# Editing a Nanobody Against an Aryl-Sulfate Sulfotransferase

The site studied here poses a mixed chemical problem. Part of it is a greasy helical surface, which rewards a binder for burying nonpolar side chains. Beside that surface runs a loop rich in glycine and proline, which has little side chain to grip but offers backbone groups for hydrogen bonding. Acidic residues sit close by. A good binder has to satisfy all three kinds of surface at once.

The target is an aryl-sulfate sulfotransferase from Hyphomicrobiales, possibly one domain of the full protein. The binder is a nanobody, a single antibody domain that reaches its target mainly through three loops, CDR1, CDR2 and CDR3. Every structure and outcome below is computed by a prediction model, not measured, and real binding may differ.

Target sequence: MTSALKKRSAIIGGQKSSVSLEDDFWNAFVEIADARQMTLSDLLTAIDDKRRNGNLSSAVRVFVLQEVLAGRLGPKPAEPPPRRYRRVSASLDL

Starting nanobody sequence: QVQLVETGGGLVQAGGSLRLSCAASGNISGIRGMGWFRQAPGKQRELVAAINNRGYILYADSVKGRFTISRDNTKGSVYLQMNSLKPEDTAVYYCAAGAEIEPDEYIMYWGRGTQVTVSS

A model of the two together, with the target as the first chain:
């Protein structure tokens, strides 16, 4: 038994649109939006602006995949405690 | 530079199994995730499975429950166990790796591919 596609509605560029995705892809997409502090509609709009074909669902699937392969999904690695030194990254008043 | 070498492809009867391996070499410390894609003649390249350095795993709907991706945490290696193979799984299978080469700059590396042929 394969995952079922579920249709979801969103506002993209002021228009109602729909995205059909498997639960695993949709849940990943929601997680990415939360991590970026974006609404789902804002993130869908950004993806829609970049796609060249007529299938938004495929574009979202590719986006999720790219985020997975870039290591931007999953539990964040623990950050070490701050050290007691500071770096001066640049000085324009040299 | 990262090089990806796939092994384990071949000819198998429907219902059979194959295990693909992908070894990464070169500057592998930047690799954030690895995965498998496939392309049949006349079709677009599609995702099969992906796994990243945070343990996130993603499968194409068509292979879920039949294929298992895994990673060797100590090496830049990724594996694909393919069970219950069907003729429609026939394709060239490509290993891919996502890597950070500069701050906020990511690149995809691709292997040369390995042929998987499933006969009825």
């Amino acid at each position: 038994m394969t995952s079922a596609l579920k249709k979801r509605s969103a506002i993209i560029g002021g228009q109602k649109s729909s995205v059909s995705l498997e639960d695993d892809f949709w849940n990943a997409f929601v997680e990415i939006a939360d991590a970026r502090q974006m609404t789902l509609s804002d993130l869908l709009t950004a993806i829609d602006d970049k796609r060249r074909n007529g299938n938004l669902s495929s574009a979202v699937r590719v986006f999720v995949l790219q985020e997975v392969l870039a290591g931007r999904l999953g539990p964040k690695p623990a950050e070490p405690p701050p050290r007691r030194y500071r770096r001066v990254s640049a000085s324009l008043d040299l | 530079q990262v090089q990806l070498v796939e092994t384990g492809g071949g000819l198998v009867q429907a219902g059979g199994s194959l295990r693909l391996s992908c070894a990464a070499s070169g500057n592998i410390s930047g690799i954030r995730g690895m995965g498998w894609f496939r392309q049949a003649p006349g079709k677009q390249r599609e995702l099969v499975a992906a796994i990243n350095n945070r343990g996130y795993i993603l499968y194409a709907d068509s292979v879920k429950g039949r294929f298992t991706i895994s990673r060797d945490n100590t090496k830049g290696s990724v594996y694909l166990q393919m069970n219950s193979l069907k003729p429609e799984d026939t394709a060239v299978y490509y290993c891919a790796a996502g890597a950070e080469i500069e701050p906020d700059e990511y690149i995809m590396y691709w292997g040369r591919g390995t042929q998987v042929t499933v006969s009825s």

Residues are numbered sequentially along each chain, not by an antibody scheme. On the target, V64, L65, V68, L69 and A70 lie on one helix, and D24, F25, A28 and E31 are also helical. The loop runs from G71 through R72, L73, G74 and P75 to P77. In the starting model, the binder's framework residues F37 and L47 cover the greasy patch around L65, while CDR2 reaches across to the loop. K64 of the binder pairs with the target's D24.

Each edit below is made on the working design, meaning the best version so far, and is compared with it.

## N52Y

The variant N52Y behaves as a compromised binder in the prediction, and by a large margin. The working design remains the starting nanobody.

N52 sits in CDR2, at the junction of the target's helix and loop. Its side chain hydrogen-bonds to the backbone of V68 and L73, and it also lies against V68 and G71. With tyrosine there, the model no longer settles on a placement for the binder, so no new contacts can be read. Tyrosine is polar too, but far larger than asparagine, so a likely reason is that it cannot take the same snug position.

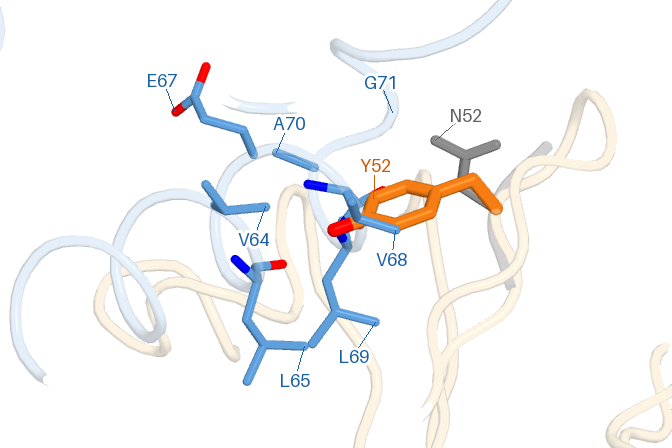
Close-up of N52Y laid onto the earlier design's pose, with the old side chain in gray, the new one in orange and target residues V64, L65, E67, V68, L69, A70 and G71 in blue. Throughout, dashed lines are the polar contacts of just the one model drawn; the text counts only contacts that most of the models share.

## Y106L

The Y106L change seems to help, a plain gain in predicted binding. The working design now carries L106.

Y106 belongs to CDR3 and rests on the target's A70 and R72. Leucine in its place touches Q66, L69 and A70 instead, so the contact moves away from the loop arginine and onto the helix. Elsewhere, the binder's E100 forms a salt bridge with the target's R72. A compact, fully nonpolar side chain probably suits the greasy L69 and A70 better than a tyrosine with its polar hydroxyl, though the new salt bridge may contribute as well.

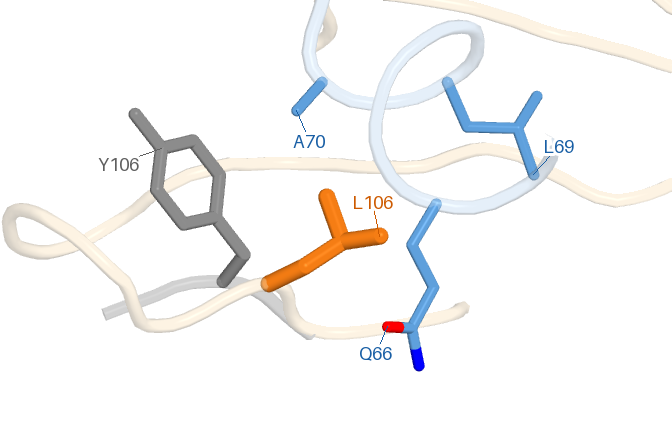
Close-up of Y106L, with the old binder laid onto the new pose and target residues Q66, L69 and A70 drawn.

## G98N

Predicted binding to the target after G98N is improved, tentatively, and again the gain is a plain one. N98 joins L106 in the working design.

G98 is in CDR3, near the target's L69 but hardly in contact with it. Asparagine brings a side chain that hydrogen-bonds to the backbone of L69 and lies against that residue. The change has costs: the salt bridge between E100 and the target's R72 disappears, L106 no longer touches Q66, and M108 of the binder loses its contact with L69. The prediction still favors the variant, which suggests that the new polar contact outweighs those losses.

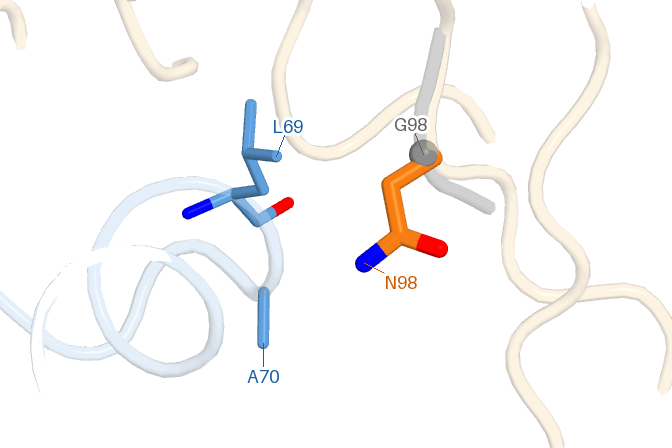
Close-up of G98N, with the old binder laid onto the new pose and target residues L69 and A70 drawn.

## E105T

What E105T does to predicted binding, relative to the working design, is essentially nothing. The edit is not carried forward.

E105 lies in CDR3, beside residues that matter, yet it has no lasting contact with the target. Threonine has none either. The edit removes a negative charge and shortens the side chain, but with no partner on the target to lose, a flat result is unsurprising.

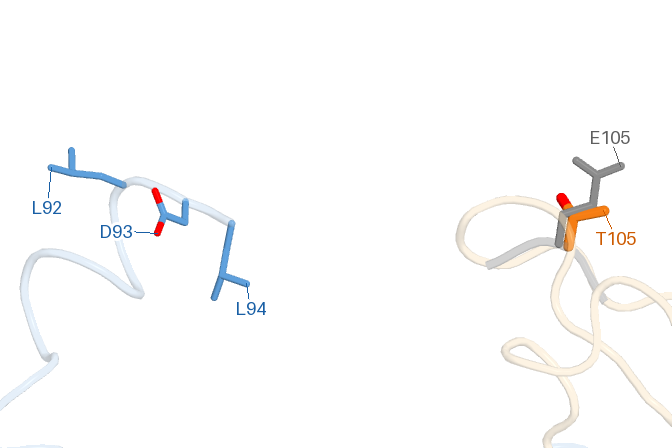
Close-up of E105T, with target residues L92, D93 and L94 drawn.

## Y59F

In this binder, Y59F does not alter predicted binding. The working design keeps Y59.

Y59 sits at the end of CDR2 and only grazes the target's F25. Phenylalanine does the same. The edit removes a single hydroxyl group and leaves the aromatic ring, and since the hydroxyl makes no recorded bond to the target, its loss probably costs little.

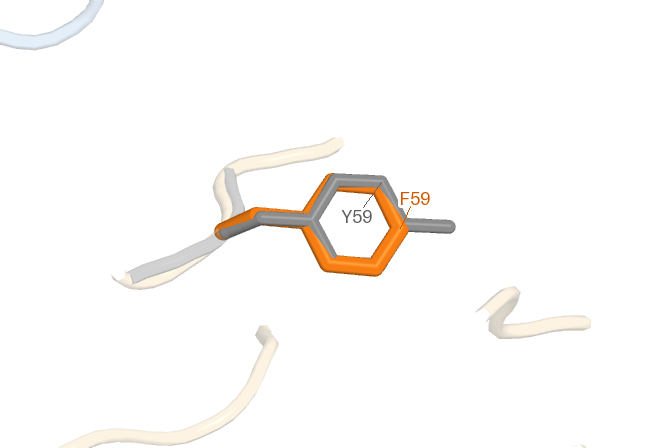
Close-up of Y59F, with no target residue near enough to be drawn.

## P103N

P103N is evaluated for its effect on predicted binding to the target, and the call is neutral. P103 stays in the working design.

This CDR3 proline has no stable contact with the target, and neither does the asparagine that replaces it. Swapping proline for asparagine can loosen a loop and adds a polar group, but neither property seems to matter here, probably because the position faces no partner.

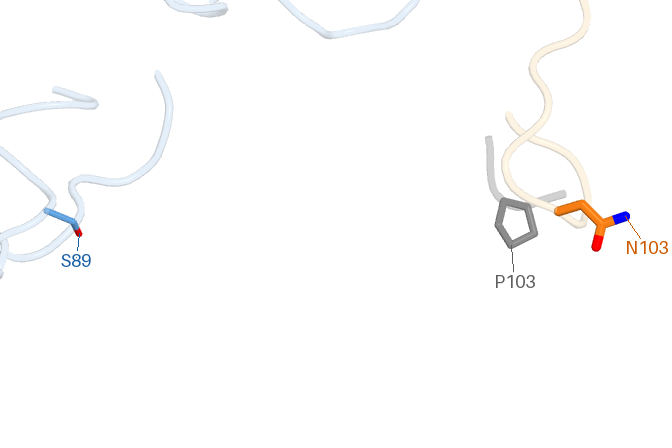
Close-up of P103N, with target residue S89 drawn.

## N53V and Y56R

The double variant N53V, Y56R behaves as an improved binder in the prediction, a plain step up. Both edits enter the working design.

Both positions are in CDR2. N53 only brushes the target's G71, and V53 has no stable contact at all. Y56 lies against A28, V68, L73 and G74. R56 keeps the last three, gives up A28, and adds K76. It also forms a salt bridge with E31, and its side chain hydrogen-bonds to the backbone of G74. Meanwhile the neighboring R54 loses its hydrogen bonds to the backbone of G71 and G74, along with its contact with P75.

The likely reason for the gain is charge: a positive arginine meets an acidic target residue that tyrosine could not pair with. Because the edits arrive together, however, the share owed to each remains unknown.

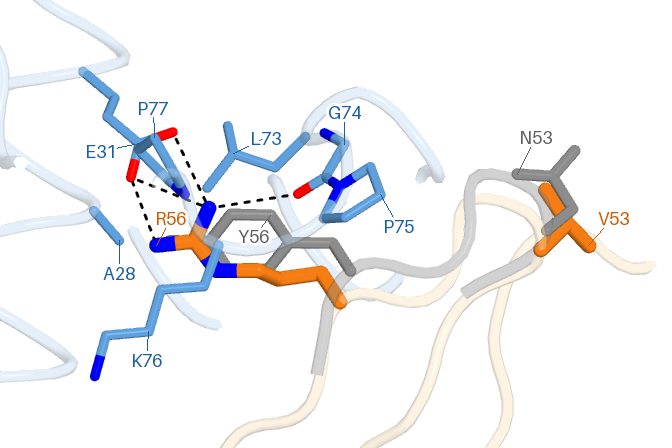
Close-up of Y56R and N53V, with target residues A28, E31, L73, G74, P75, K76 and P77 drawn.

## E102A

The E102A change seems to do nothing to predicted binding. The working design keeps E102.

E102 is another CDR3 residue without a stable target contact, and alanine has none either. The variant loses a negative charge that was not paired with anything on the target. R56 picks up a contact with P75 in this model, but that small shift brings no predicted benefit.

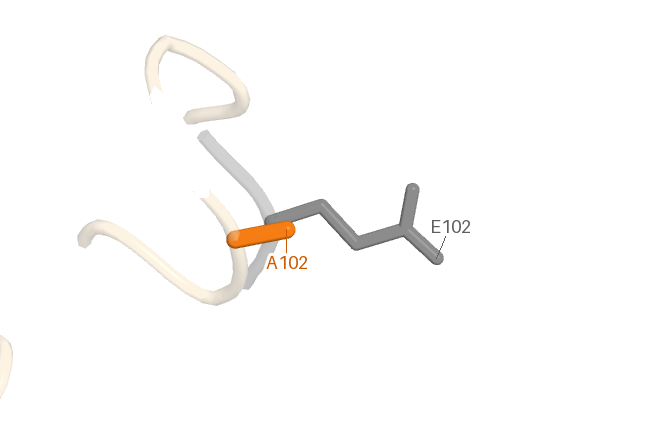
Close-up of E102A, with no target residue near enough to be drawn.

## G30A

Predicted binding to the target after G30A is unchanged, tentatively. G30 is retained.

G30 lies in CDR1, but away from the target surface. Alanine adds only a methyl group, and that group finds nothing on the target to touch. The small size of the edit and the lack of a partner both fit the outcome.

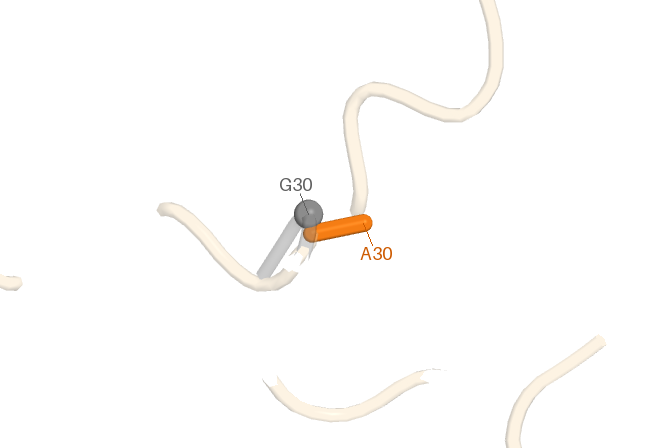
Close-up of G30A, with no target residue near enough to be drawn.

## G30S

What G30S does to predicted binding, relative to the working design, is essentially nothing. Again G30 is retained.

Serine differs from alanine by a hydroxyl group, which could in principle form a hydrogen bond. Here it has no stable target contact, so its polarity probably goes unused. R56 gains a contact with P75, as it does with E102A, and again the prediction does not move.

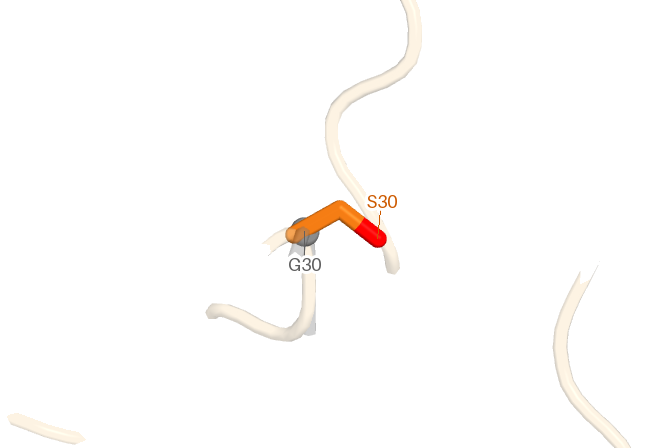
Close-up of G30S, with no target residue near enough to be drawn.

## E105I

In this binder, E105I does not alter predicted binding. The working design keeps E105.

This is the CDR3 position already tested with threonine. Isoleucine is larger and fully nonpolar, yet it too lacks a stable target contact. Small changes appear elsewhere: R56 touches P75, and D61 of the binder no longer touches S3. Charged, polar and greasy side chains all perform alike here, which suggests a position that contributes little to the interface.

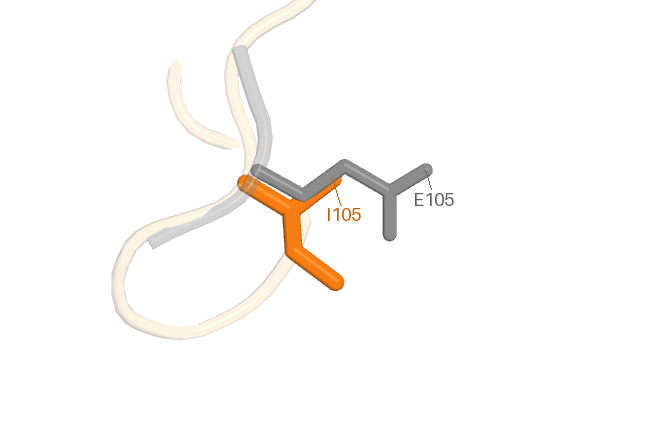
Close-up of E105I, with no target residue near enough to be drawn.

## N52L and L58F

The pair N52L, L58F is evaluated for its effect on predicted binding to the target, and the call is strongly unfavorable. Neither edit is kept.

Both residues are in CDR2. N52 still hydrogen-bonds through its side chain to the backbone of V68 and L73. L58 now lies against F25, L65 and V68, deep in the greasy patch. With both changed, the model finds no dependable placement for the binder. Leucine is close to asparagine in size but cannot form side-chain hydrogen bonds, so losing those bonds is a plausible cause. The larger ring of F58 may also be at fault, and this variant cannot separate the two.

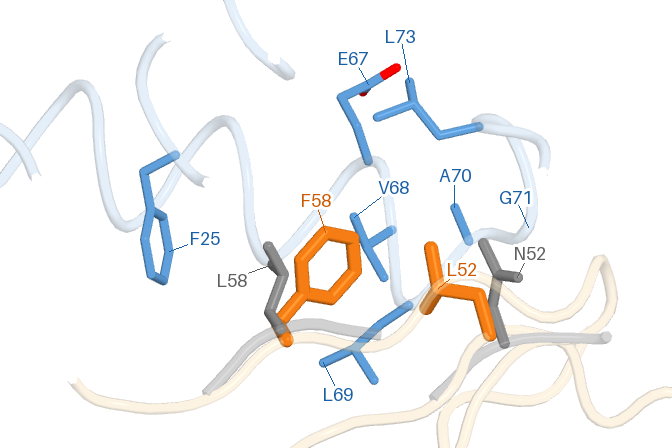
Close-up of L58F and N52L laid onto the earlier design's pose, with target residues F25, E67, V68, L69, A70, G71 and L73 drawn.

## R32W

The variant R32W behaves as a severely compromised binder in the prediction. R32 stays.

R32 sits in CDR1 and lies against the target's A70. Tryptophan offers a broad aromatic surface in place of a flexible, charged chain, and the model loses a reliable pose. The bulky, rigid ring may not fit beside A70, but one modest contact does not fully explain so large a drop.

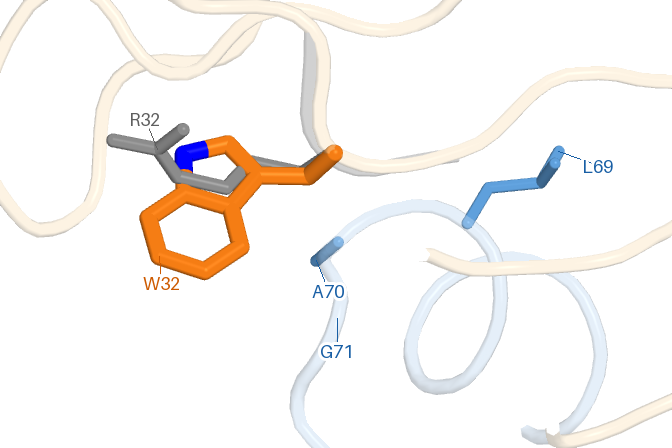
Close-up of R32W laid onto the earlier design's pose, with target residues L69, A70 and G71 drawn.

## L58Q

The L58Q change seems to hurt predicted binding, and badly. The working design keeps L58.

Here the CDR2 position is tested alone. L58 touches F25, L65 and V68, all nonpolar target residues. Glutamine is similar in length but polar, and no trustworthy pose remains with it in place. The likely reason is that a polar group is poorly matched to a greasy pocket that offers it no evident partner.

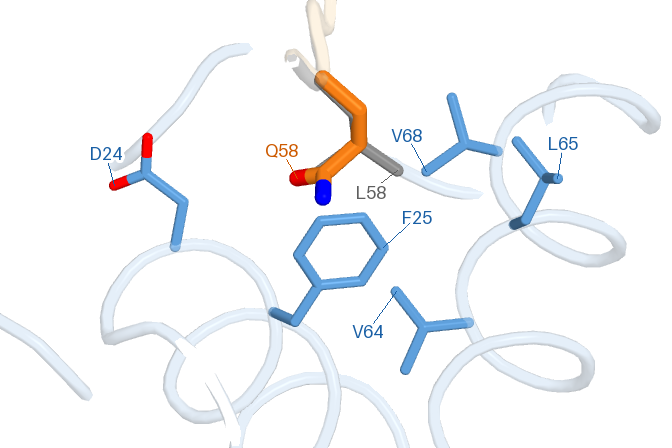
Close-up of L58Q laid onto the earlier design's pose, with target residues D24, F25, V64, L65 and V68 drawn.

## A50F

Predicted binding to the target after A50F is reduced, tentatively, though the computed drop is large. A50 remains.

A50, at the start of CDR2, comes just within reach of the target's L65 and L69. Phenylalanine is nonpolar, which should suit those leucines, but it is much bigger than alanine. The model gives no dependable pose for it. Crowding at a tight spot is the simplest inference.

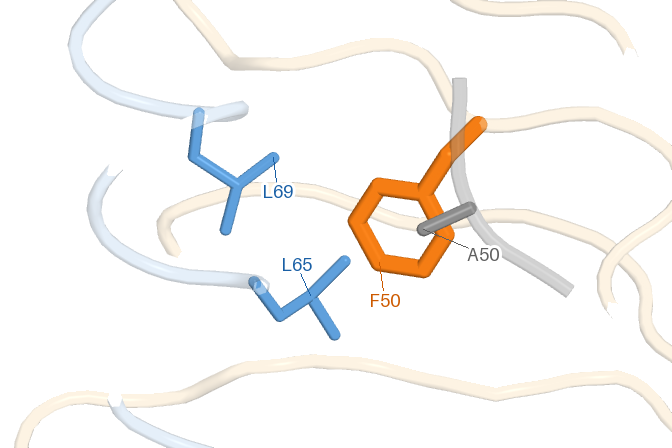
Close-up of A50F, with target residues L65 and L69 drawn.

## G33L and N52Y

What the G33L, N52Y variant does to predicted binding, relative to the working design, is reduce it, by a large margin. Neither edit is adopted.

G33, in CDR1, makes a backbone-to-backbone hydrogen bond with the target's L69, and N52 holds the backbone of V68 and L73. The model cannot place the double variant reliably. N52Y alone was already predicted to be very damaging in the starting nanobody, so it may account for the result here. Leucine's added bulk at G33 could also disturb the close backbone contact, but its own effect is not isolated.

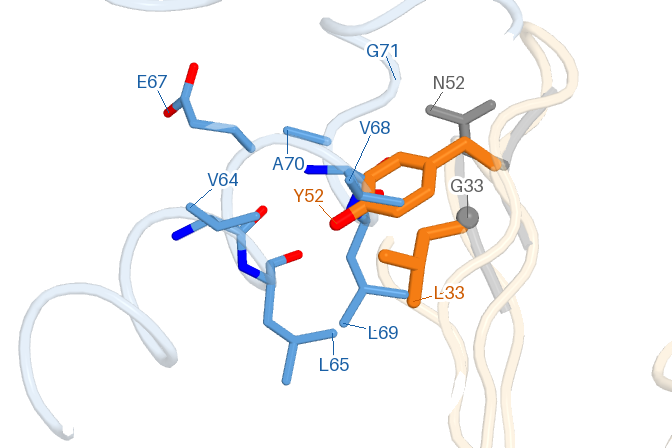
Close-up of N52Y and G33L laid onto the earlier design's pose, with target residues V64, L65, E67, V68, L69, A70 and G71 drawn.

## The best design

The best design carries four changes from the start: Y106L, G98N, N53V and Y56R. It is predicted to bind far better than the starting nanobody, and its interface is modelled with moderate confidence.

Final nanobody sequence: QVQLVETGGGLVQAGGSLRLSCAASGNISGIRGMGWFRQAPGKQRELVAAINVRGRILYADSVKGRFTISRDNTKGSVYLQMNSLKPEDTAVYYCAANAEIEPDELIMYWGRGTQVTVSS

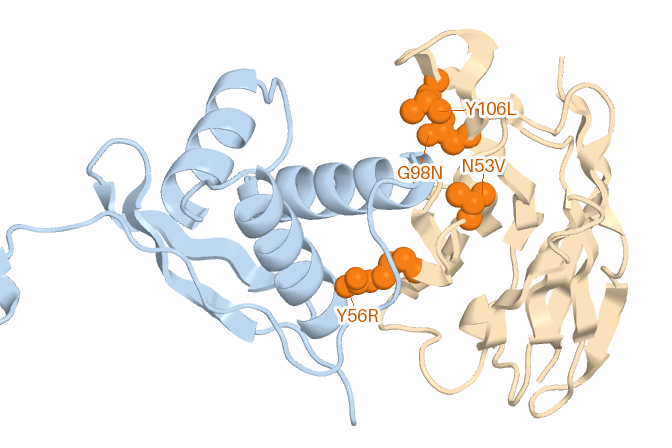
The whole final complex, with the target in pale blue, the binder in pale orange, and the side chains that differ from the start shown as orange spheres.

## What this target wants from a binder

The predictions favor a binder that treats the greasy helix and the neighboring loop differently. Against the helix, they favor nonpolar side chains of the right size. Leucine at 58 serves F25, L65 and V68, and polar glutamine is predicted to fail there. Leucine at 106 is preferred to tyrosine beside A70. At 50, the small alanine is favored over phenylalanine, so greasiness alone is not enough where space is short.

Where the target presents backbone, the predictions favor compact polar side chains. Asparagine at 52 bonds to the backbone of V68 and L73, and every variant that replaced it, with tyrosine or leucine, was predicted to do far worse, though only N52Y was tested alone. Asparagine at 98 bonds to the backbone of L69 and was a predicted gain by itself. Glycine at 33 also bonds to L69 through its own backbone and is best left alone, although leucine there was tried only alongside N52Y.

Near acidic E31, a positive side chain at 56 looks favorable, with the caution that Y56R came together with N53V. R32 is also worth keeping, since tryptophan was predicted to be very harmful, for reasons the contacts only partly explain.

Positions 30, 59, 102, 103 and 105 tolerated the edits tried and offered no predicted gain. The predictions favor spending effort elsewhere, and avoiding both bulk in tight places and polar groups buried against the greasy helix.